A nanobody against the helical face of a RelE/ParE family toxin

How does a binder hold on to a surface that mixes charge with grease? The site here was a helical face of a type II toxin-antitoxin system RelE/ParE family toxin from Verrucomicrobiota, where glutamates and aspartates lay among aromatic and aliphatic side chains. Carboxylates are costly to take out of water without a polar partner, while nonpolar groups favor being covered. Every structure and binding outcome that follows was computed, and none was measured.

The target sequence was: MAKKLVISEEAESDLEDIWDYIAMDSPLKADRFIDQLFRKCLDLSELDGVGRQRNELYQGLLSLPHKKFVIFFTREKSKVNIVRILRGSRDLDPLFEDG

The starting nanobody was: QVQLQESGGGLVQPGGSLRLSCAASGSTSNIFRMGWYRQVPGKERELVATIGSLGSTNFADSARGRFTISRGNAKNTVYLQMNNLKPEDTAVYYCWSLQLVDGLISTWGQGTQVTVSS

Backbone model:
Amino acid sequence: MAKKLVISEEAESDLEDIWDYIAMDSPLKADRFIDQLFRKCLDLSELDGVGRQRNELYQGLLSLPHKKFVIFFTREKSKVNIVRILRGSRDLDPLFEDG
Amino acid sequence: QVQLQESGGGLVQPGGSLRLSCAASGSTSNIFRMGWYRQVPGKERELVATIGSLGSTNFADSARGRFTISRGNAKNTVYLQMNNLKPEDTAVYYCWSLQLVDGLISTWGQGTQVTVSS
């Protein structure tokens, strides 16, 4: 039932940026928030049918919100790929035009 | 879990330099971030510098411009180069690591004393 969770280099970079931003205020809060995001990603690898379709951005893309951020991912037979983790207020069209 | 071993602490004169090393051993996969915190007796631990798995760095204001952080070839060792040391840099320096495994796991070293005095 559980799929392999794969975090792309771009999504890992997003996580590093999020950690750095929050850690300016509190490294403890940054740890907690990254933990929450990562646990959401793990949940996606264990549960089918979760996520809003975002085919308007590119075909097969799914999203799941968490606080001010949105987890963008794809789901395949054997794995869940975390593509990006971005603030929900960003203009998303340029970020996904090539993919 | 990882185990963290610090080295490089000691006594140094104001204006001097020290290089701290931290080696991670054990289950070192999925290390998301490593770095250094420091603690003065009676105060809370504070971030000094961190470096991410992709090389991004974060520095406390007190360290920026004087300290640099880098990773070794195998990515399981982190170095803190401390230049132009001041008496207020005196503290116990702790290596720290953060892993993304089955949840987020943080690990601390036992600490190494840095003393800056004439």

Numbering runs sequentially along each chain, rather than by an antibody scheme. Each candidate carried swaps in the nanobody and was compared with the reference, the best design up to that point.

The first candidate was S56G+L98R. In CDR2, Ser56 had hydrogen-bonded to the target's Glu16, and in CDR3, Leu98 had rested against its Asp31. This form was predicted to perform far worse than the reference. No reliable pose emerged, so neither swap could be singled out.

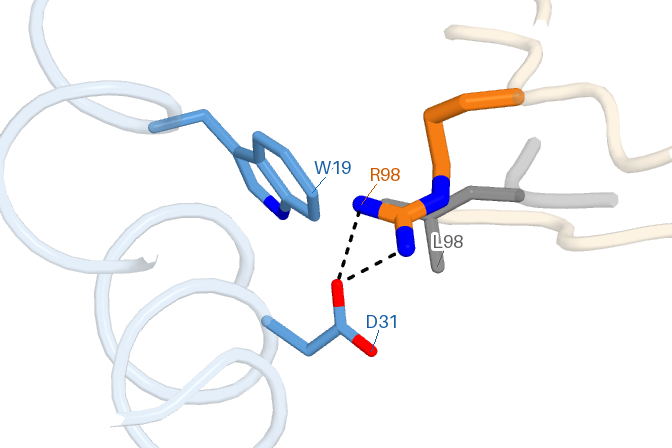
L98R near the target's Trp19 and Asp31, with the old side chain gray, the new one orange and target residues blue. Dashes in these pictures mark polar contacts in a single prediction; only those that persist from model to model count as bonds in the text.

Next came D102Y in CDR3, where the aspartate had only grazed the target's Arg39 and Leu42. Binding was evaluated, and the prediction was that the swap hurt it. The model could not place the binder with confidence, leaving the cause open.

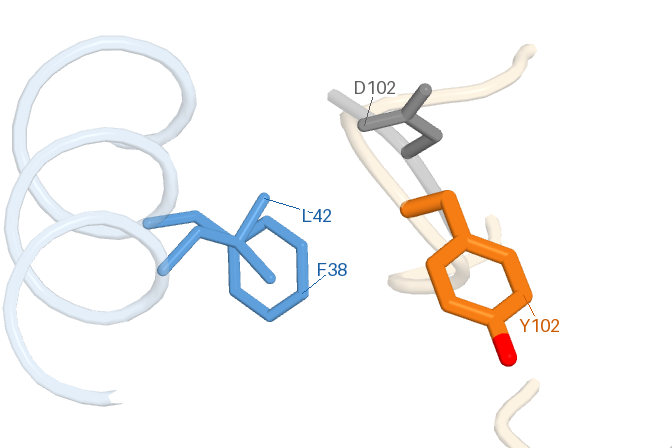
D102Y with the target's Phe38 and Leu42.

R33S+L98F changed Leu98 along with CDR1's Arg33, which had formed salt bridges to the target's Glu16 and Asp20 and lain against its Trp19. With both in place, predicted binding was far weaker. The pose was uncertain. Losing a positive charge among acids was a plausible cause, but the phenylalanine could also have contributed.

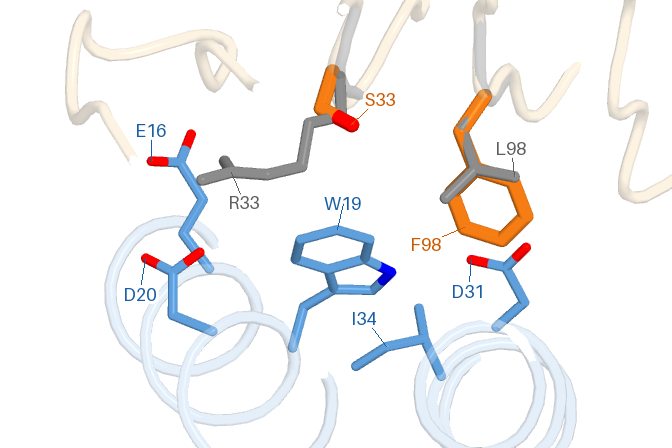
R33S+L98F laid onto the earlier design's pose, with the target's Glu16, Trp19, Asp20, Asp31 and Ile34.

L54A shortened a CDR2 leucine that had touched the target's Glu12, Ser13 and Glu16, with a backbone hydrogen bond to the last. The computed outcome was essentially no change, and the reference stayed. Alanine gave up the packing but kept the backbone bond, suggesting that leucine's side chain had added little.

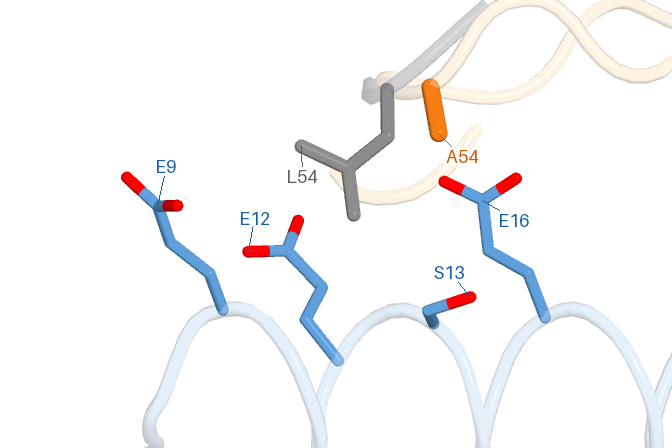
L54A with the target's Glu9, Glu12, Ser13 and Glu16.

In CDR3, L104F replaced a leucine that sat against the target's Ile34 and Asp35 and hydrogen-bonded to Asp35 through its backbone. This candidate was predicted to perform far worse than the reference. It had no dependable pose; perhaps a rigid ring could not fit so close to the helix.

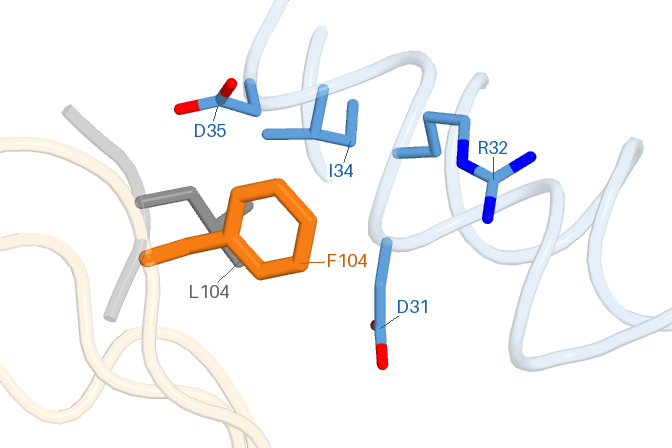
L104F with the target's Asp31, Arg32, Ile34 and Asp35.

G103F put a side chain on the neighboring glycine, which had just skimmed the target's Asp35, Phe38, Arg39 and Leu42. In the model, this hurt binding. The placement was again uncertain. Glycine permits backbone angles that other residues resist, and the loop may have relied on that freedom.

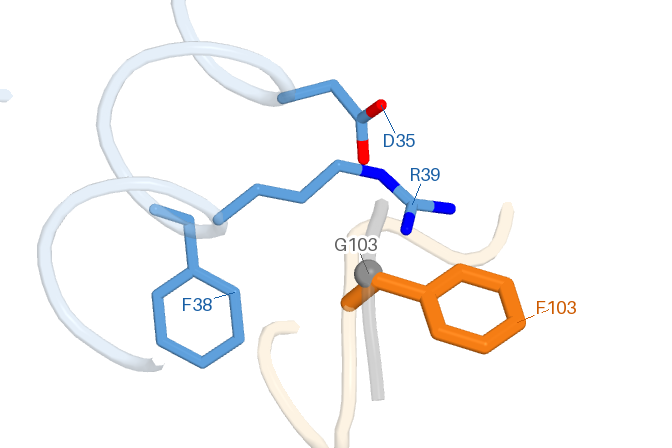
G103F with the target's Asp35, Phe38 and Arg39.

W96Y+L104M combined another swap of Leu104 with one at CDR3's Trp96, which had packed against the target's Trp19. Predicted binding was stronger, and this candidate became the reference. Tyr96 only brushed the target's Asp31, while Met104 lay against Asp31 and Asp35 and kept the backbone bond. A smaller ring or a more flexible chain might have eased the fit, but neither swap was tried alone.

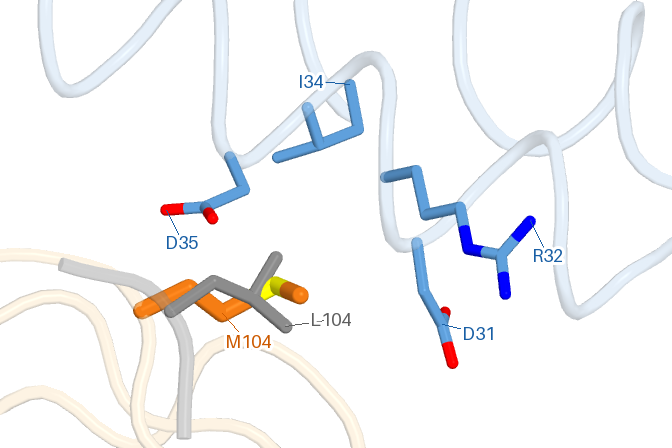
L104M with the target's Asp31, Arg32, Ile34 and Asp35.

The next change was L100F, at a CDR3 leucine that leaned on the target's Phe38. The predicted outcome was a decline. Two aromatic rings can pair well, but no trustworthy pose resulted here, and the larger residue may have lacked room.

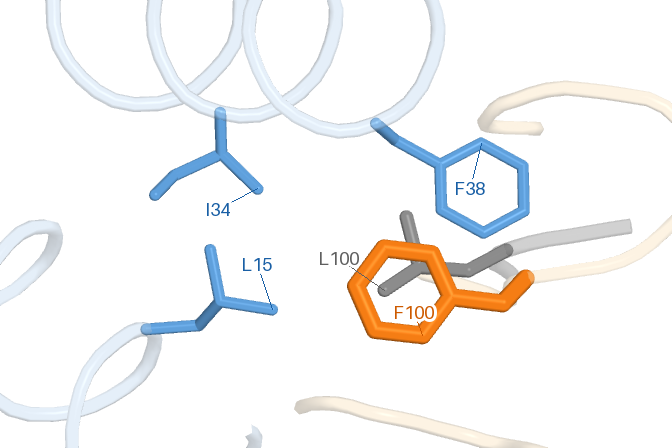
L100F with the target's Leu15, Ile34 and Phe38.

R33Y returned to the arginine, which in this reference covered the target's Trp19 and formed a salt bridge with its Asp20. The tyrosine form performed far worse in the prediction, with no convincing pose. Tyrosine can pack and hydrogen-bond but has no positive charge, so the lost ion pair was a likely reason.

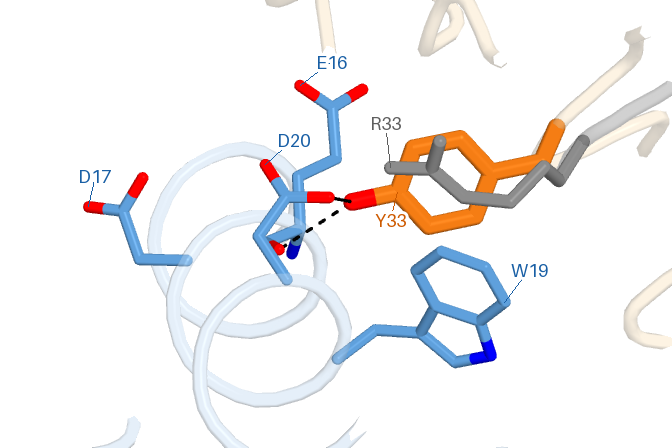
R33Y with the target's Glu16, Asp17, Trp19 and Asp20.

L54M revisited the leucine lying over the target's Glu12, Ser13 and Glu16. This swap helped computed binding and was carried forward. Methionine kept those contacts and the backbone bond and also reached the target's Glu9, while the binder's Leu100 picked up the target's Ile34. Since alanine had matched leucine, the benefit probably came from the extra reach of a flexible, uncharged chain.

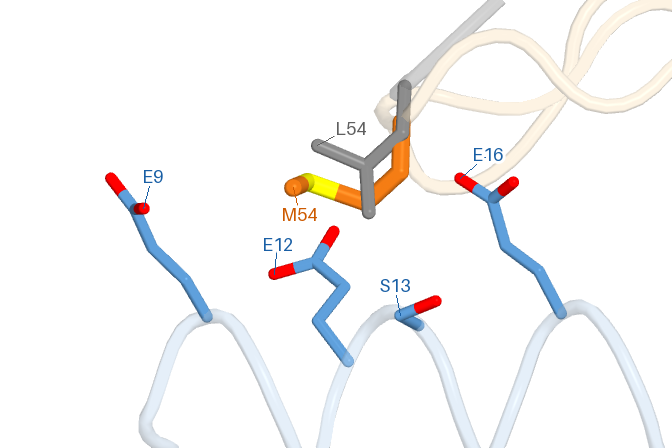
L54M with the target's Glu9, Glu12, Ser13 and Glu16.

M104A trimmed the methionine that rested on the target's Asp31 and Asp35. With alanine in place, binding was predicted to be stronger, making this the new reference. Ala104 still touched Asp35 and kept the backbone bond. Elsewhere, the binder's Phe32 gained the target's Glu12, and Leu100 lost Ile34. Together with the phenylalanine result, this suggested that the backbone did the useful work here and that a small side chain let it settle.

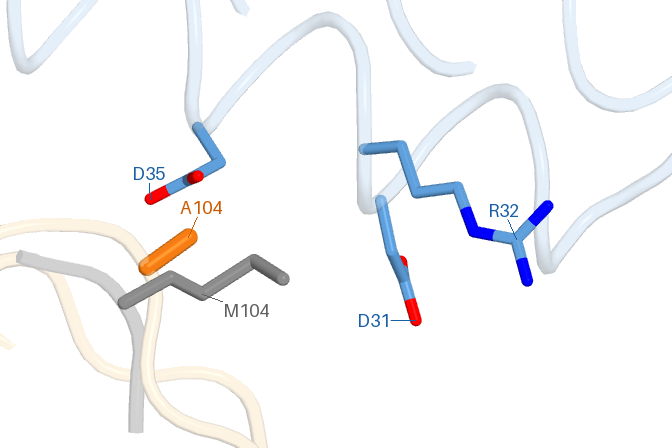
M104A with the target's Asp31, Arg32 and Asp35.

In CDR1, F32L replaced a ring that spanned the target's Glu12, Leu15, Glu16, Trp19 and Ile34. The modelled outcome was a decline. Leucine kept only Glu12 and Leu15. The binder's Asn58 gained a hydrogen bond to the target's Asp20 and Tyr96 settled against its Asp31, but these apparently could not make up for the ring's broad coverage.

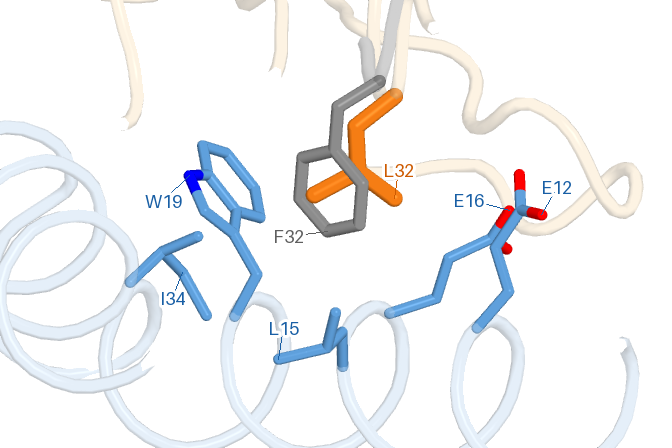
F32L with the target's Glu12, Leu15, Glu16, Trp19 and Ile34.

G103L was another swap of the glycine at the edge of the target's Asp35, Phe38, Arg39 and Leu42. This form was predicted to perform far worse than the reference. Leucine made the same glancing contacts, and Leu100 even regained the target's Ile34, so the contacts did not explain the drop. Strain in the loop remained a possibility.

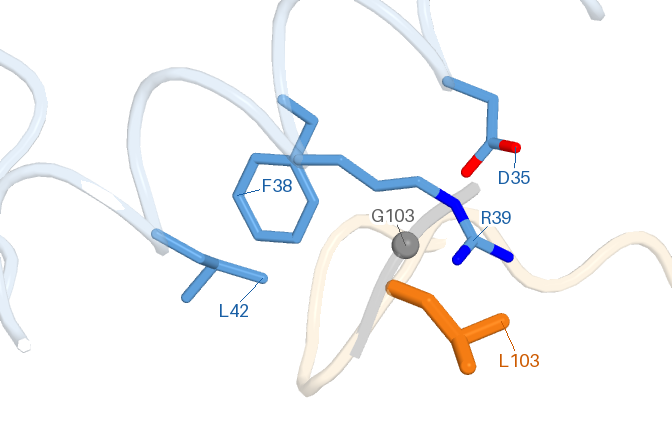
G103L with the target's Asp35, Phe38, Arg39 and Leu42.

L98I+D102V altered the leucine against the target's Asp31 and the aspartate whose backbone now bonded to its Arg39. The pair hurt predicted binding. Both interactions survived, although Phe32 lost the target's Glu12. Branching near the backbone, or the loss of an acid near Arg39, might have mattered, but the swaps could not be separated.

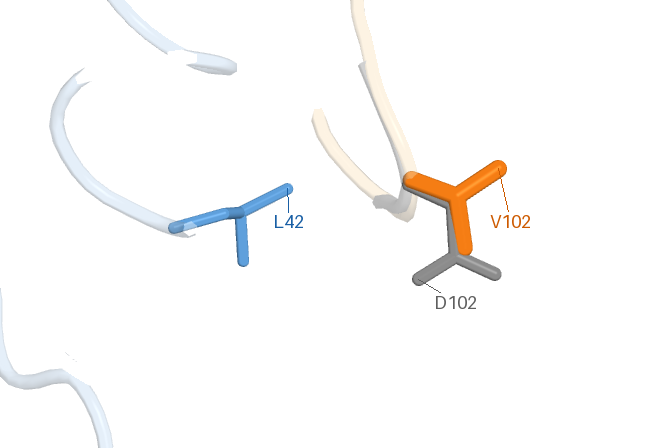
D102V with the target's Leu42.

M54E exchanged the methionine stretched along the target's Glu9, Glu12, Ser13 and Glu16. With glutamate there, predicted binding was weaker. The backbone bond held, and so did packing on Glu12 and Glu16, but the new carboxylate sat close to those of Glu9 and Glu12. Repulsion was the likely cause.

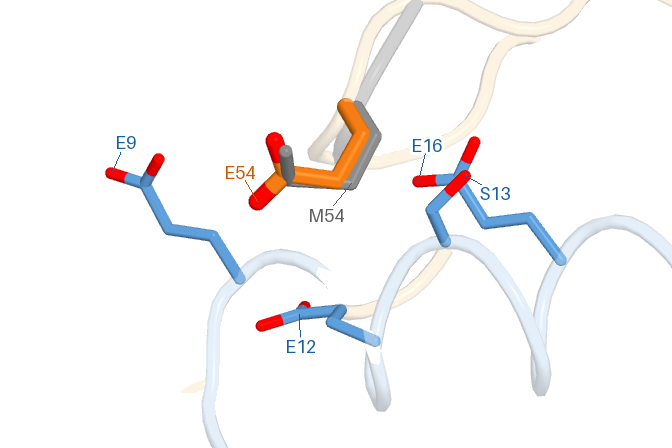
M54E with the target's Glu9, Glu12, Ser13 and Glu16.

R33Y+G103S changed both the arginine paired with the target's Trp19 and Asp20 and the lightly touching CDR3 glycine. The computed result was a decline. Tyr33 packed against Trp19 and Asp31 and hydrogen-bonded to the latter, but the salt bridge was gone. Ser103 stayed at the margin, and Leu100 gained the target's Ile34, while Met54 lost its Ser13 contact and Ser56 its bond to Glu16. The missing charge fitted the earlier R33Y result, though serine may have shared the cost.

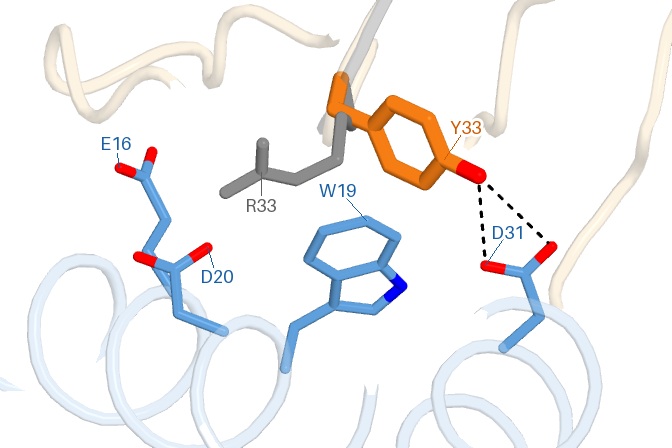
R33Y with the target's Glu16, Trp19, Asp20 and Asp31.

L98N put a polar amide in place of the leucine against the target's Asp31. This form was expected to perform worse than the reference. Asparagine scarcely reached Asp31, and a new bond from Asn58 to the target's Asp20 did not offset the change. Leucine's fit seemed to count for more than polarity, even beside an acid.

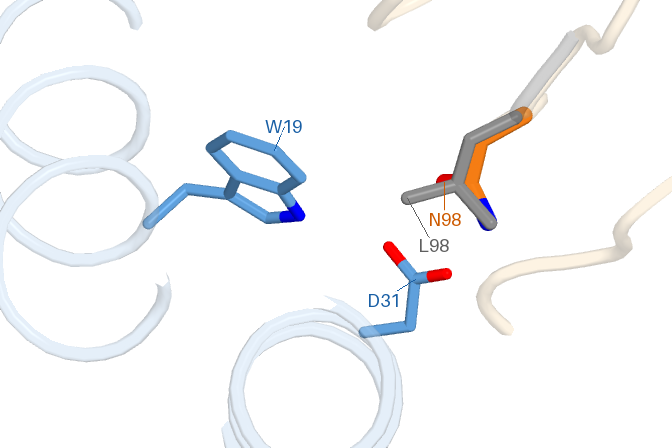
L98N with the target's Trp19 and Asp31.

The best design overall was therefore the one reached with M104A, differing from the start by L54M+W96Y+L104A. It was predicted to bind far better than the starting nanobody, with a confidently modelled interface in which Tyr96 hydrogen-bonded to the target's Asp31.

Its sequence was: QVQLQESGGGLVQPGGSLRLSCAASGSTSNIFRMGWYRQVPGKERELVATIGSMGSTNFADSARGRFTISRGNAKNTVYLQMNNLKPEDTAVYYCYSLQLVDGAISTWGQGTQVTVSS

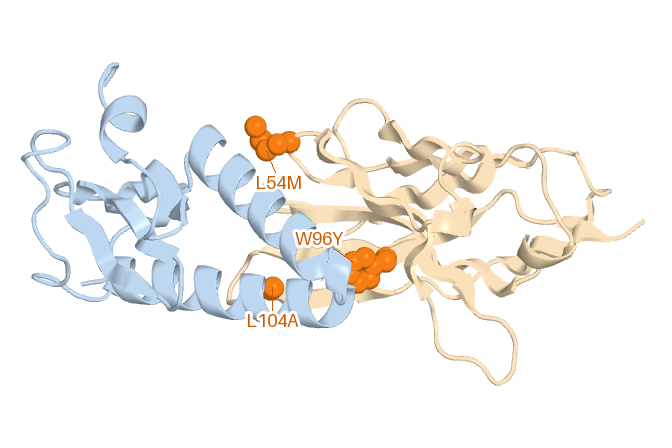
The final complex, with the target pale blue, the binder pale orange and side chains that differ from the start as orange spheres.

So what did this target want? At the center, the predictions favored the binder's Phe32 spread over the target's Leu15, Trp19 and Ile34, and a positive Arg33 covering Trp19 and pairing with Asp20. Along the acidic stretch, they favored a long, neutral methionine at binder position 54, with Ser53 and Ser56 supplying hydrogen bonds around the target's Glu16, although neither serine was tested alone.

In CDR3, the predictions favored leucines at 98 and 100, against the target's Asp31 and Phe38, and a glycine at 103. Asp102 and a small Ala104 offered backbone bonds to the target's Arg39 and Asp35, and tyrosine suited position 96, with the caveat that it arrived as part of a pair. The changes to avoid, on these predictions, were removing the charge at 33, shrinking the ring at 32, placing an acid at 54, and loading positions 100, 102, 103 or 104 with bulkier side chains.